The target is a DUF3263 domain-containing protein from Nocardiaceae.

Target sequence: MDTDSAMIDFAVKWRHWDGGPDEDIFVEFGIPAYQFFFRLRRLLSTHRWHQLTPHLITQLTDICERRLHVPQTRAG

Starting nanobody binder, numbered sequentially along the chain: EVQLLESGGGEVQPGGSLRLSCAASGFIKGFVLMSWYRQAPGKQREWVSIINSDDEILYAESVKGRFTISRDNAKNTLYLQMSSLRAEDTAVYYCARKVVSLDSSGGLSEQYWGQGTLVTVKP

Modelled complex:
């Protein structure tokens, strides 16, 4: 079980919902959303993912940049 | 080879309190996610509260303000203090543990589960 692959799979699953709710990310990976998307952006830029098309890589990278550029203030 | 053993379940009146414990045996190294889940009859298992190795905590909305998760690293034990209990809290409560490696060489372990402890809140 590879955490990097699990993060990619999670982001693909949630791609139509802006990468997924903060709580679902914490439940699955035990880290805040900003840390998740920071790590994910790095993975997308530094690793080769044979299961991802260039379009999908662009889509996921855009999601990461949106989630990192406007950090969420948790309402609870 | 991690074994988890829950205790502290029982019957309680509405508004009452219980403290659940989860003792872990076996060696675990790395960043650890520790959780309480529950399963009511006829429903899917759902997360209740989660704590990580940095003591960051999440509660399900339905229990926020009533339940408190904590841990004792020296005893390798996870706790759930339940207060203001309601009939809807009746369920089998499960302890769970997962190792999450966030470095380039690590992986995500399977989730280890305890056998569960029954909490019944009488009508």
């Amino acid at each position: 079980m590879d955490t990097d692959s699990a993060m990619i799979d999670f982001a693909v699953k949630w791609r139509h919902w802006d990468g997924g709710p903060d709580e679902d990310i914490f439940v699955e990976f035990g880290i805040p959303a900003y840390q998740f998307f920071f790590r994910l952006r790095r993975l997308l830029s530094t690793h080769r993912w044979h299961q991802l098309t260039p379009h999908l890589i662009t889509q996921l990278t855009d999601i990461c940049e949106r989630r990192l550029h406007v950090p969420q203030t948790r309402a609870g | 080879e991690v074994q988890l053993l829950e205790s502290g379940g029982g019957e309680v009146q509405p508004g009452g309190s219980l403290r659940l414990s989860c003792a872990a045996s076996g060696f675990i190294k790395g960043f650890v996610l520790m959780s309480w889940y529950r399963q009511a009859p006829g429903k899917q298992r759902e997360w209740v509260s989660i704590i990580n190795s940095d003591d960051e905590i999440l509660y399900a909305e339905s229990v926020k303000g009533r339940f408190t998760i904590s841990r004792d690293n020296a005893k390798n034990t996870l706790y759930l203090q339940m207060s203001s209990l309601r009939a809807e809290d009746t369920a089998v409560y499960y302890c769970a543990r997962k190792v999450v490696s966030l470095d380039s060489s690590g992986g995500l372990s399977e989730q280890y589960w305890g056998q569960g402890t029954l909490v019944t809140v009488k009508p």

All structures and binding changes here are computed predictions, unconfirmed by measurement.

What does L to G at position 108 do to complex formation, given that this CDR3 leucine rests against target T3 and makes backbone hydrogen bonds to target M1 and T3?

Complex formation is predicted to be disfavoured, so the starting design remains the parent, the best design so far. No reliable bound arrangement emerges. Glycine keeps the backbone groups, but probably costs side-chain packing and loosens the loop.

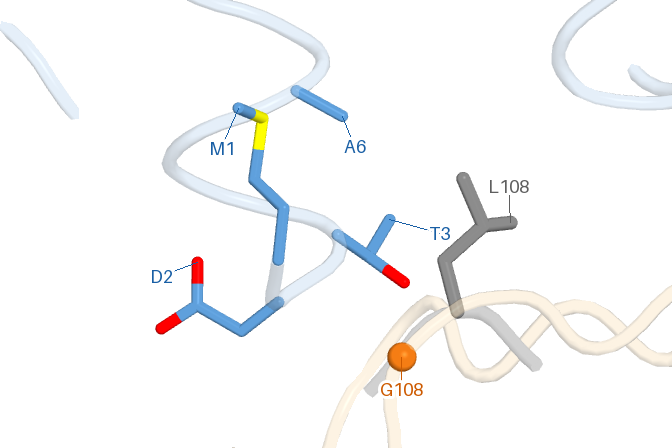
L to G at position 108, with the old side chain gray, the new residue orange and target M1, D2, T3 and A6 blue. Each close-up shows one of several predicted models, with close polar atoms joined by dashes; only those that persist from model to model count as bonds in the text.

Is the design better, worse or the same with G to S at position 107, where the CDR3 backbone hydrogen-bonds to target T3?

Predicted binding is about the same, and the parent stays. Serine keeps the bond and binder G106 gains a backbone bond to T3, so the loop seems to accept a small side chain without profiting from it.

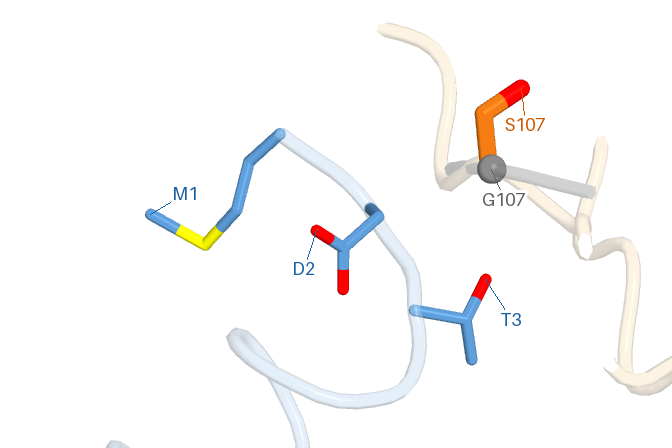
G to S at position 107, beside target M1, D2 and T3.

Is L to R at position 33, replacing a CDR1 leucine that lies against target G30, likely to make the binder stickier?

No, it is predicted to be less sticky, and leucine stays. The binder cannot be placed with confidence, perhaps because a long, charged side chain is hard to bury near target F26 and V27.

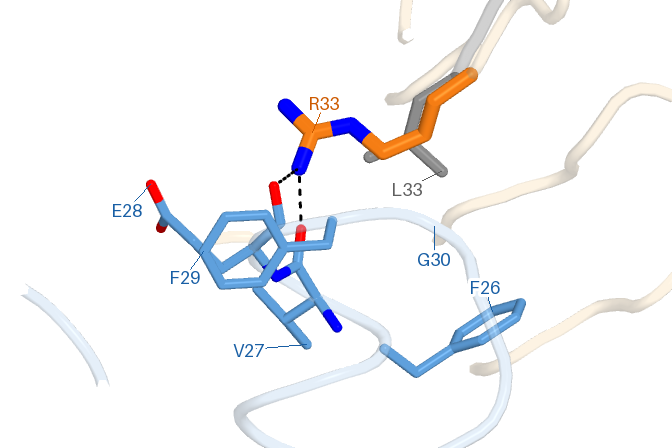
L to R at position 33, with target residues F26 through G30.

Does I to F at position 50, where CDR2 presses against target F26 and V27, leave binding intact?

No, it is predicted to impair binding, and the edit is dropped. The modelled complex is uncertain, but the larger, rigid ring may crowd this hydrophobic patch.

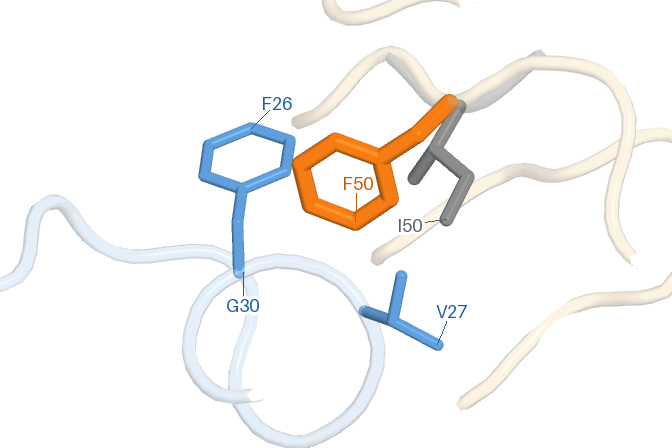
I to F at position 50, laid onto the parent's pose near target F26, V27 and G30.

How does complex formation respond to L to R at position 58, a CDR2 site touching target E23 and F26?

It is predicted to be largely unaffected, and the parent stays. Arginine keeps the F26 contact but loses E23, forming no salt bridge despite the opposite charges. Its hydrocarbon stem may stand in for leucine.

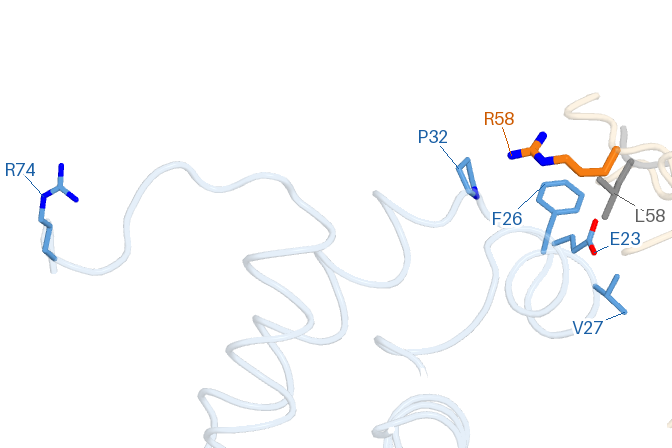
L to R at position 58, with target E23, F26, V27 and P32.

Is binding better, worse or the same after F to H at position 31, where the CDR1 phenylalanine only grazes target G30?

It is predicted to be better, and this design becomes the parent. Histidine hydrogen-bonds to the backbone of G30, although binder L102 loses its packing against target R39. The gain plausibly comes from a ring that offers the polar partner phenylalanine lacks.

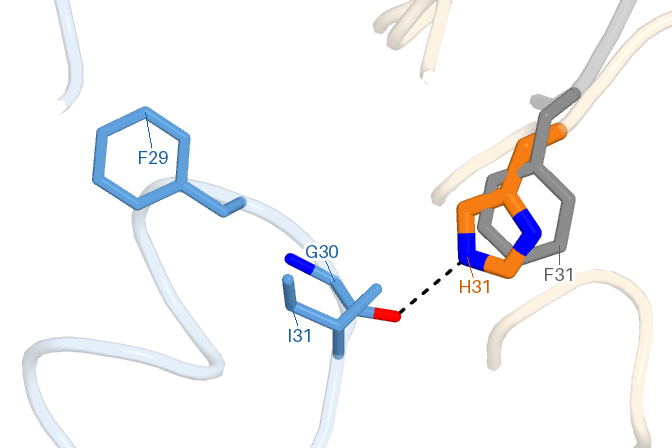
F to H at position 31, beside target F29, G30 and I31.

Is the binder likely to be stickier with L to D at position 102, where CDR3 leans on target I31 and makes a backbone hydrogen bond to target R39?

No, it is predicted to be far less sticky, with no dependable binding mode, so the parent stays. Aspartate might seem to suit the positive R39, but a short, charged group is probably a poor cover for I31.

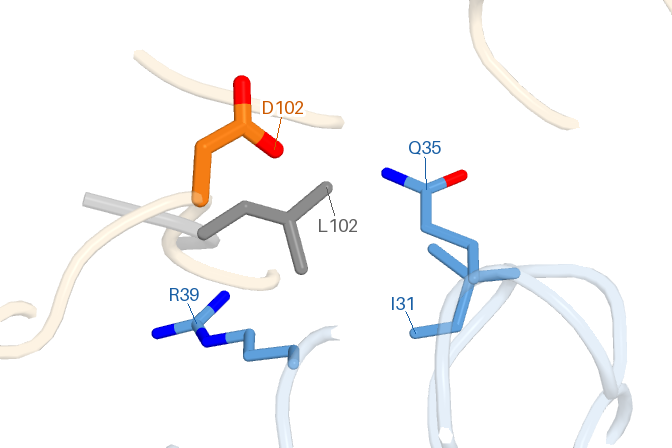
L to D at position 102, with target I31, Q35 and R39.

Does D to N at position 103, a CDR3 residue that just brushes target R39, leave binding intact?

Yes, predicted binding is essentially untouched, and the edit is not kept. Asparagine makes no lasting target contact, suggesting that the aspartate's charge contributes little.

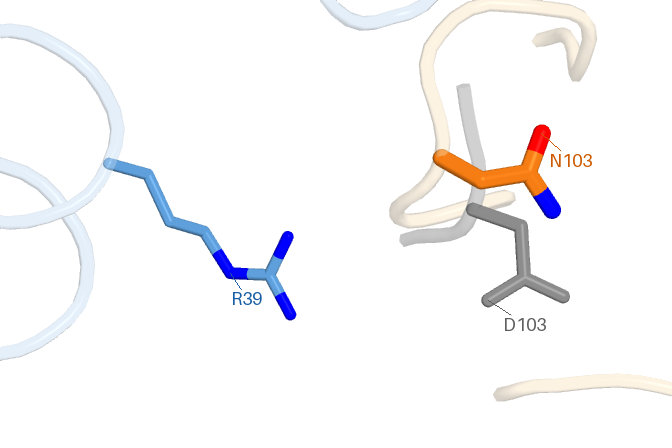
D to N at position 103, near target R39.

What happens to complex formation with K to Y at position 98, whose CDR3 lysine forms a salt bridge with target E28 and hydrogen-bonds to its backbone?

It is predicted to be strongly disfavoured, and lysine stays. No convincing complex emerges. Tyrosine has no positive charge to pair with E28, and its stiff ring probably cannot copy lysine's reach to the backbone.

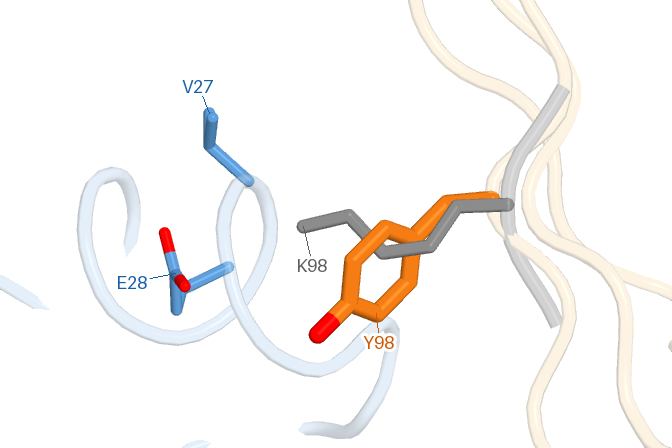
K to Y at position 98, laid onto the parent's pose beside target V27 and E28.

Is the design better, worse or the same with L to Y at position 102, replacing the leucine that touches target I31 and bonds through its backbone to target R39?

Predicted binding is better, and Y102 joins H31 in the parent. Tyrosine contacts target T3, I31 and R39 and hydrogen-bonds to the backbone of target F29. Binder H31 gains packing against target G30, while binder G107 loses its bond to T3. The ring probably preserves leucine's nonpolar cover while reaching further and adding a polar anchor.

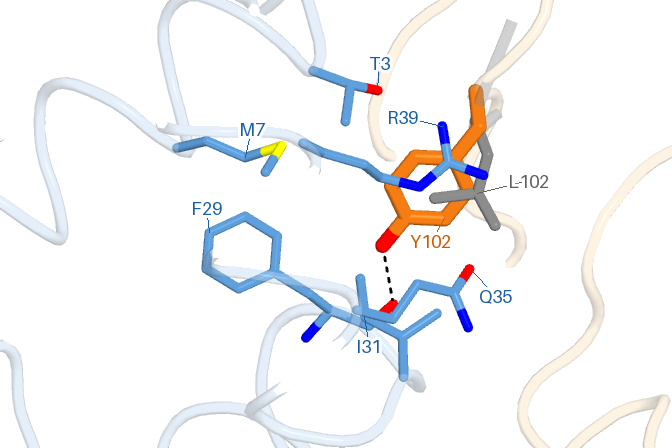
L to Y at position 102, among target T3, F29, I31 and R39.

Is G to S at position 107 likely to make this parent stickier, now that the glycine only skims target M1, D2 and T3?

No, predicted binding is about unchanged, and glycine stays. Binder S107 and G106 both gain backbone hydrogen bonds to T3. Bonds near the target's chain end may do little more than replace bonds to water.

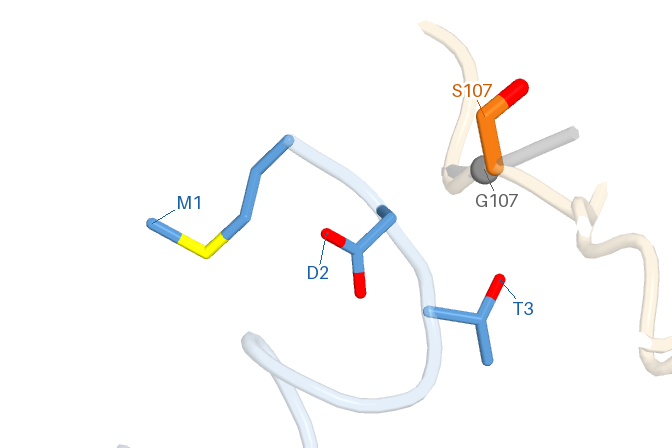
G to S at position 107, next to target M1, D2 and T3.

Does binding stay intact after N to S at position 52, where the CDR2 asparagine touches target F26 and hydrogen-bonds to the backbone of target G30?

No, it is predicted to be severely impaired, and asparagine stays. The binder's placement becomes uncertain. Serine can also form hydrogen bonds, but may be too short to make this one.

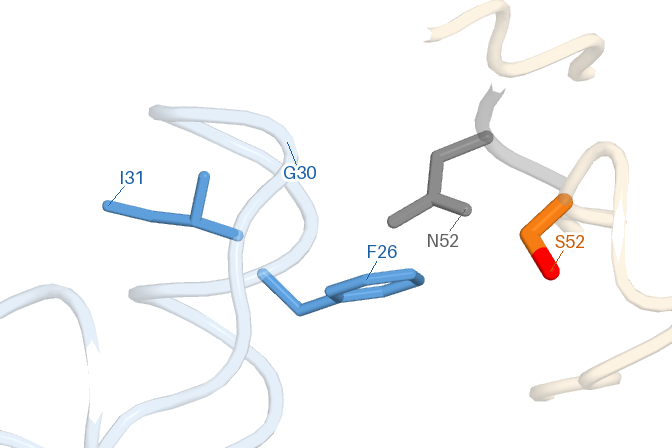
N to S at position 52, with target F26, G30 and I31.

How does Y to G at position 102 affect complex formation, given that the tyrosine lies against target T3, I31 and R39 and bonds to target F29?

Complex formation is predicted to be strongly disfavoured, and tyrosine stays. No trustworthy arrangement is found. Losing the ring and hydroxyl presumably removes an anchor and leaves CDR3 more flexible.

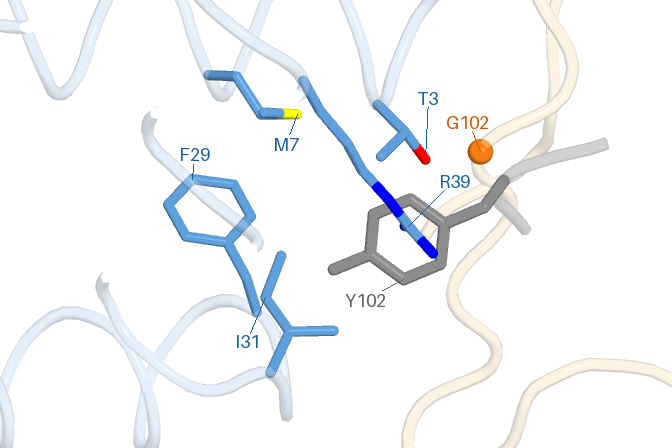
Y to G at position 102, among target T3, F29, I31 and R39.

Is binding better, worse or the same with M to D at position 34, a CDR1 residue with no persistent target contact?

It is predicted to be about the same, and the parent stays. Aspartate does not engage the target either, which probably explains the indifference. This does not show that the nanobody's fold would tolerate the charge.

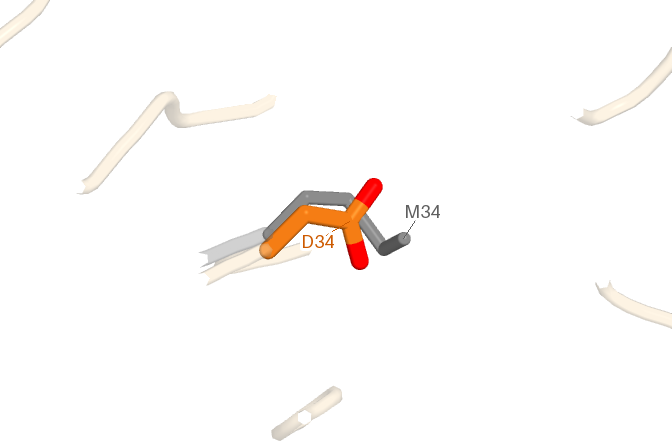
M to D at position 34, with no target residue close enough to draw.

Is I to G at position 50, removing the side chain that sits against target F26 and V27, likely to make the binder stickier?

Yes, it is predicted to be far stickier, and this design becomes the parent. Glycine hardly reaches F26, and binder N52 and E56 stop packing against it. However, binder L33 now meets both F26 and V27, and framework W47 gains F26. Removing bulk seems to let the target helix settle against these neighbours, which also fits the poorer prediction for phenylalanine here.

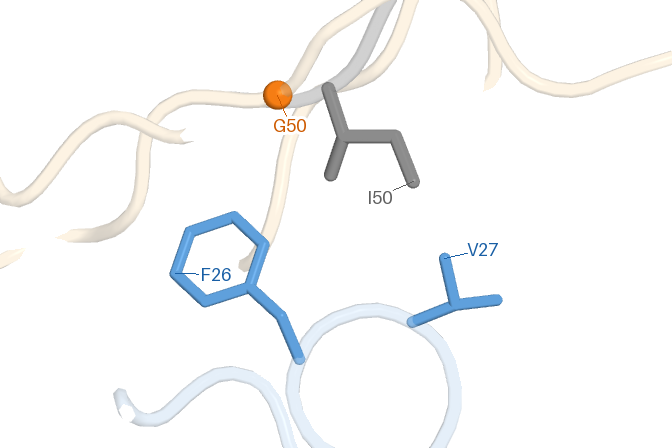
I to G at position 50, beside target F26 and V27.

Does L to W at position 33 leave binding intact, now that the leucine contacts target F26, V27 and G30?

No, predicted binding is greatly impaired, and leucine stays. The binder shifts, with tryptophan touching target D62 and E65 and hydrogen-bonding to D62. Binder W47 loses target E23 and F26, and binder N52 loses its bond to target G30. The large ring probably cannot fit the original site.

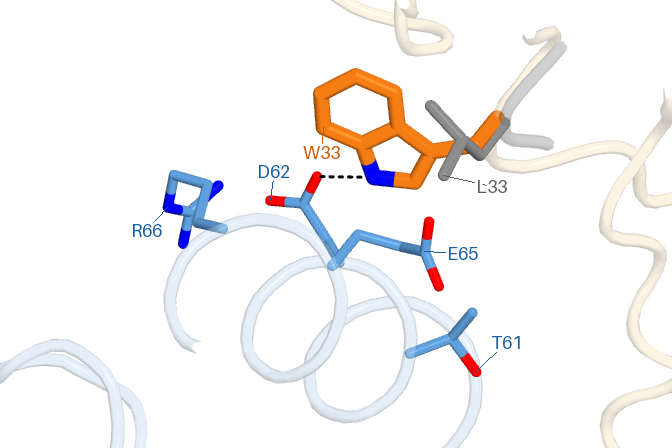
L to W at position 33, with the parent laid onto the new pose near target T61, D62, E65 and R66.

Which design is best overall?

It combines F to H at position 31, I to G at position 50 and L to Y at position 102. It is predicted to bind far better than the start, with a confidently modelled interface.

Final sequence: EVQLLESGGGEVQPGGSLRLSCAASGFIKGHVLMSWYRQAPGKQREWVSGINSDDEILYAESVKGRFTISRDNAKNTLYLQMSSLRAEDTAVYYCARKVVSYDSSGGLSEQYWGQGTLVTVKP

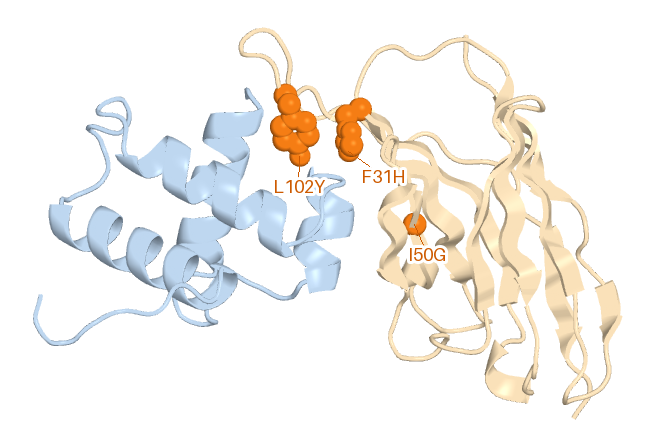
The final complex, with the target pale blue, the binder pale orange and the edited residues as orange spheres.

What does this target want from a binder?

The predictions favour a fitted hydrophobic surface around target F26 and V27, supplied by binder L33, W47 and L58, with glycine at 50 apparently making room. They also favour side chains that hydrogen-bond to the target backbone: binder H31 and N52 to G30, Y102 to F29, and K98 to E28, with which it also pairs charges. Binder Y102 adds broad aromatic packing, and L108 ends up against target A6, E28 and F29.

They argue against arginine or tryptophan at binder position 33, added bulk at 50, a shorter side chain at 52, trading lysine for tyrosine at 98, aspartate or glycine at 102, and glycine at 108. The edits tried at 34, 58, 103 and 107 change predicted binding little, even where they add hydrogen bonds.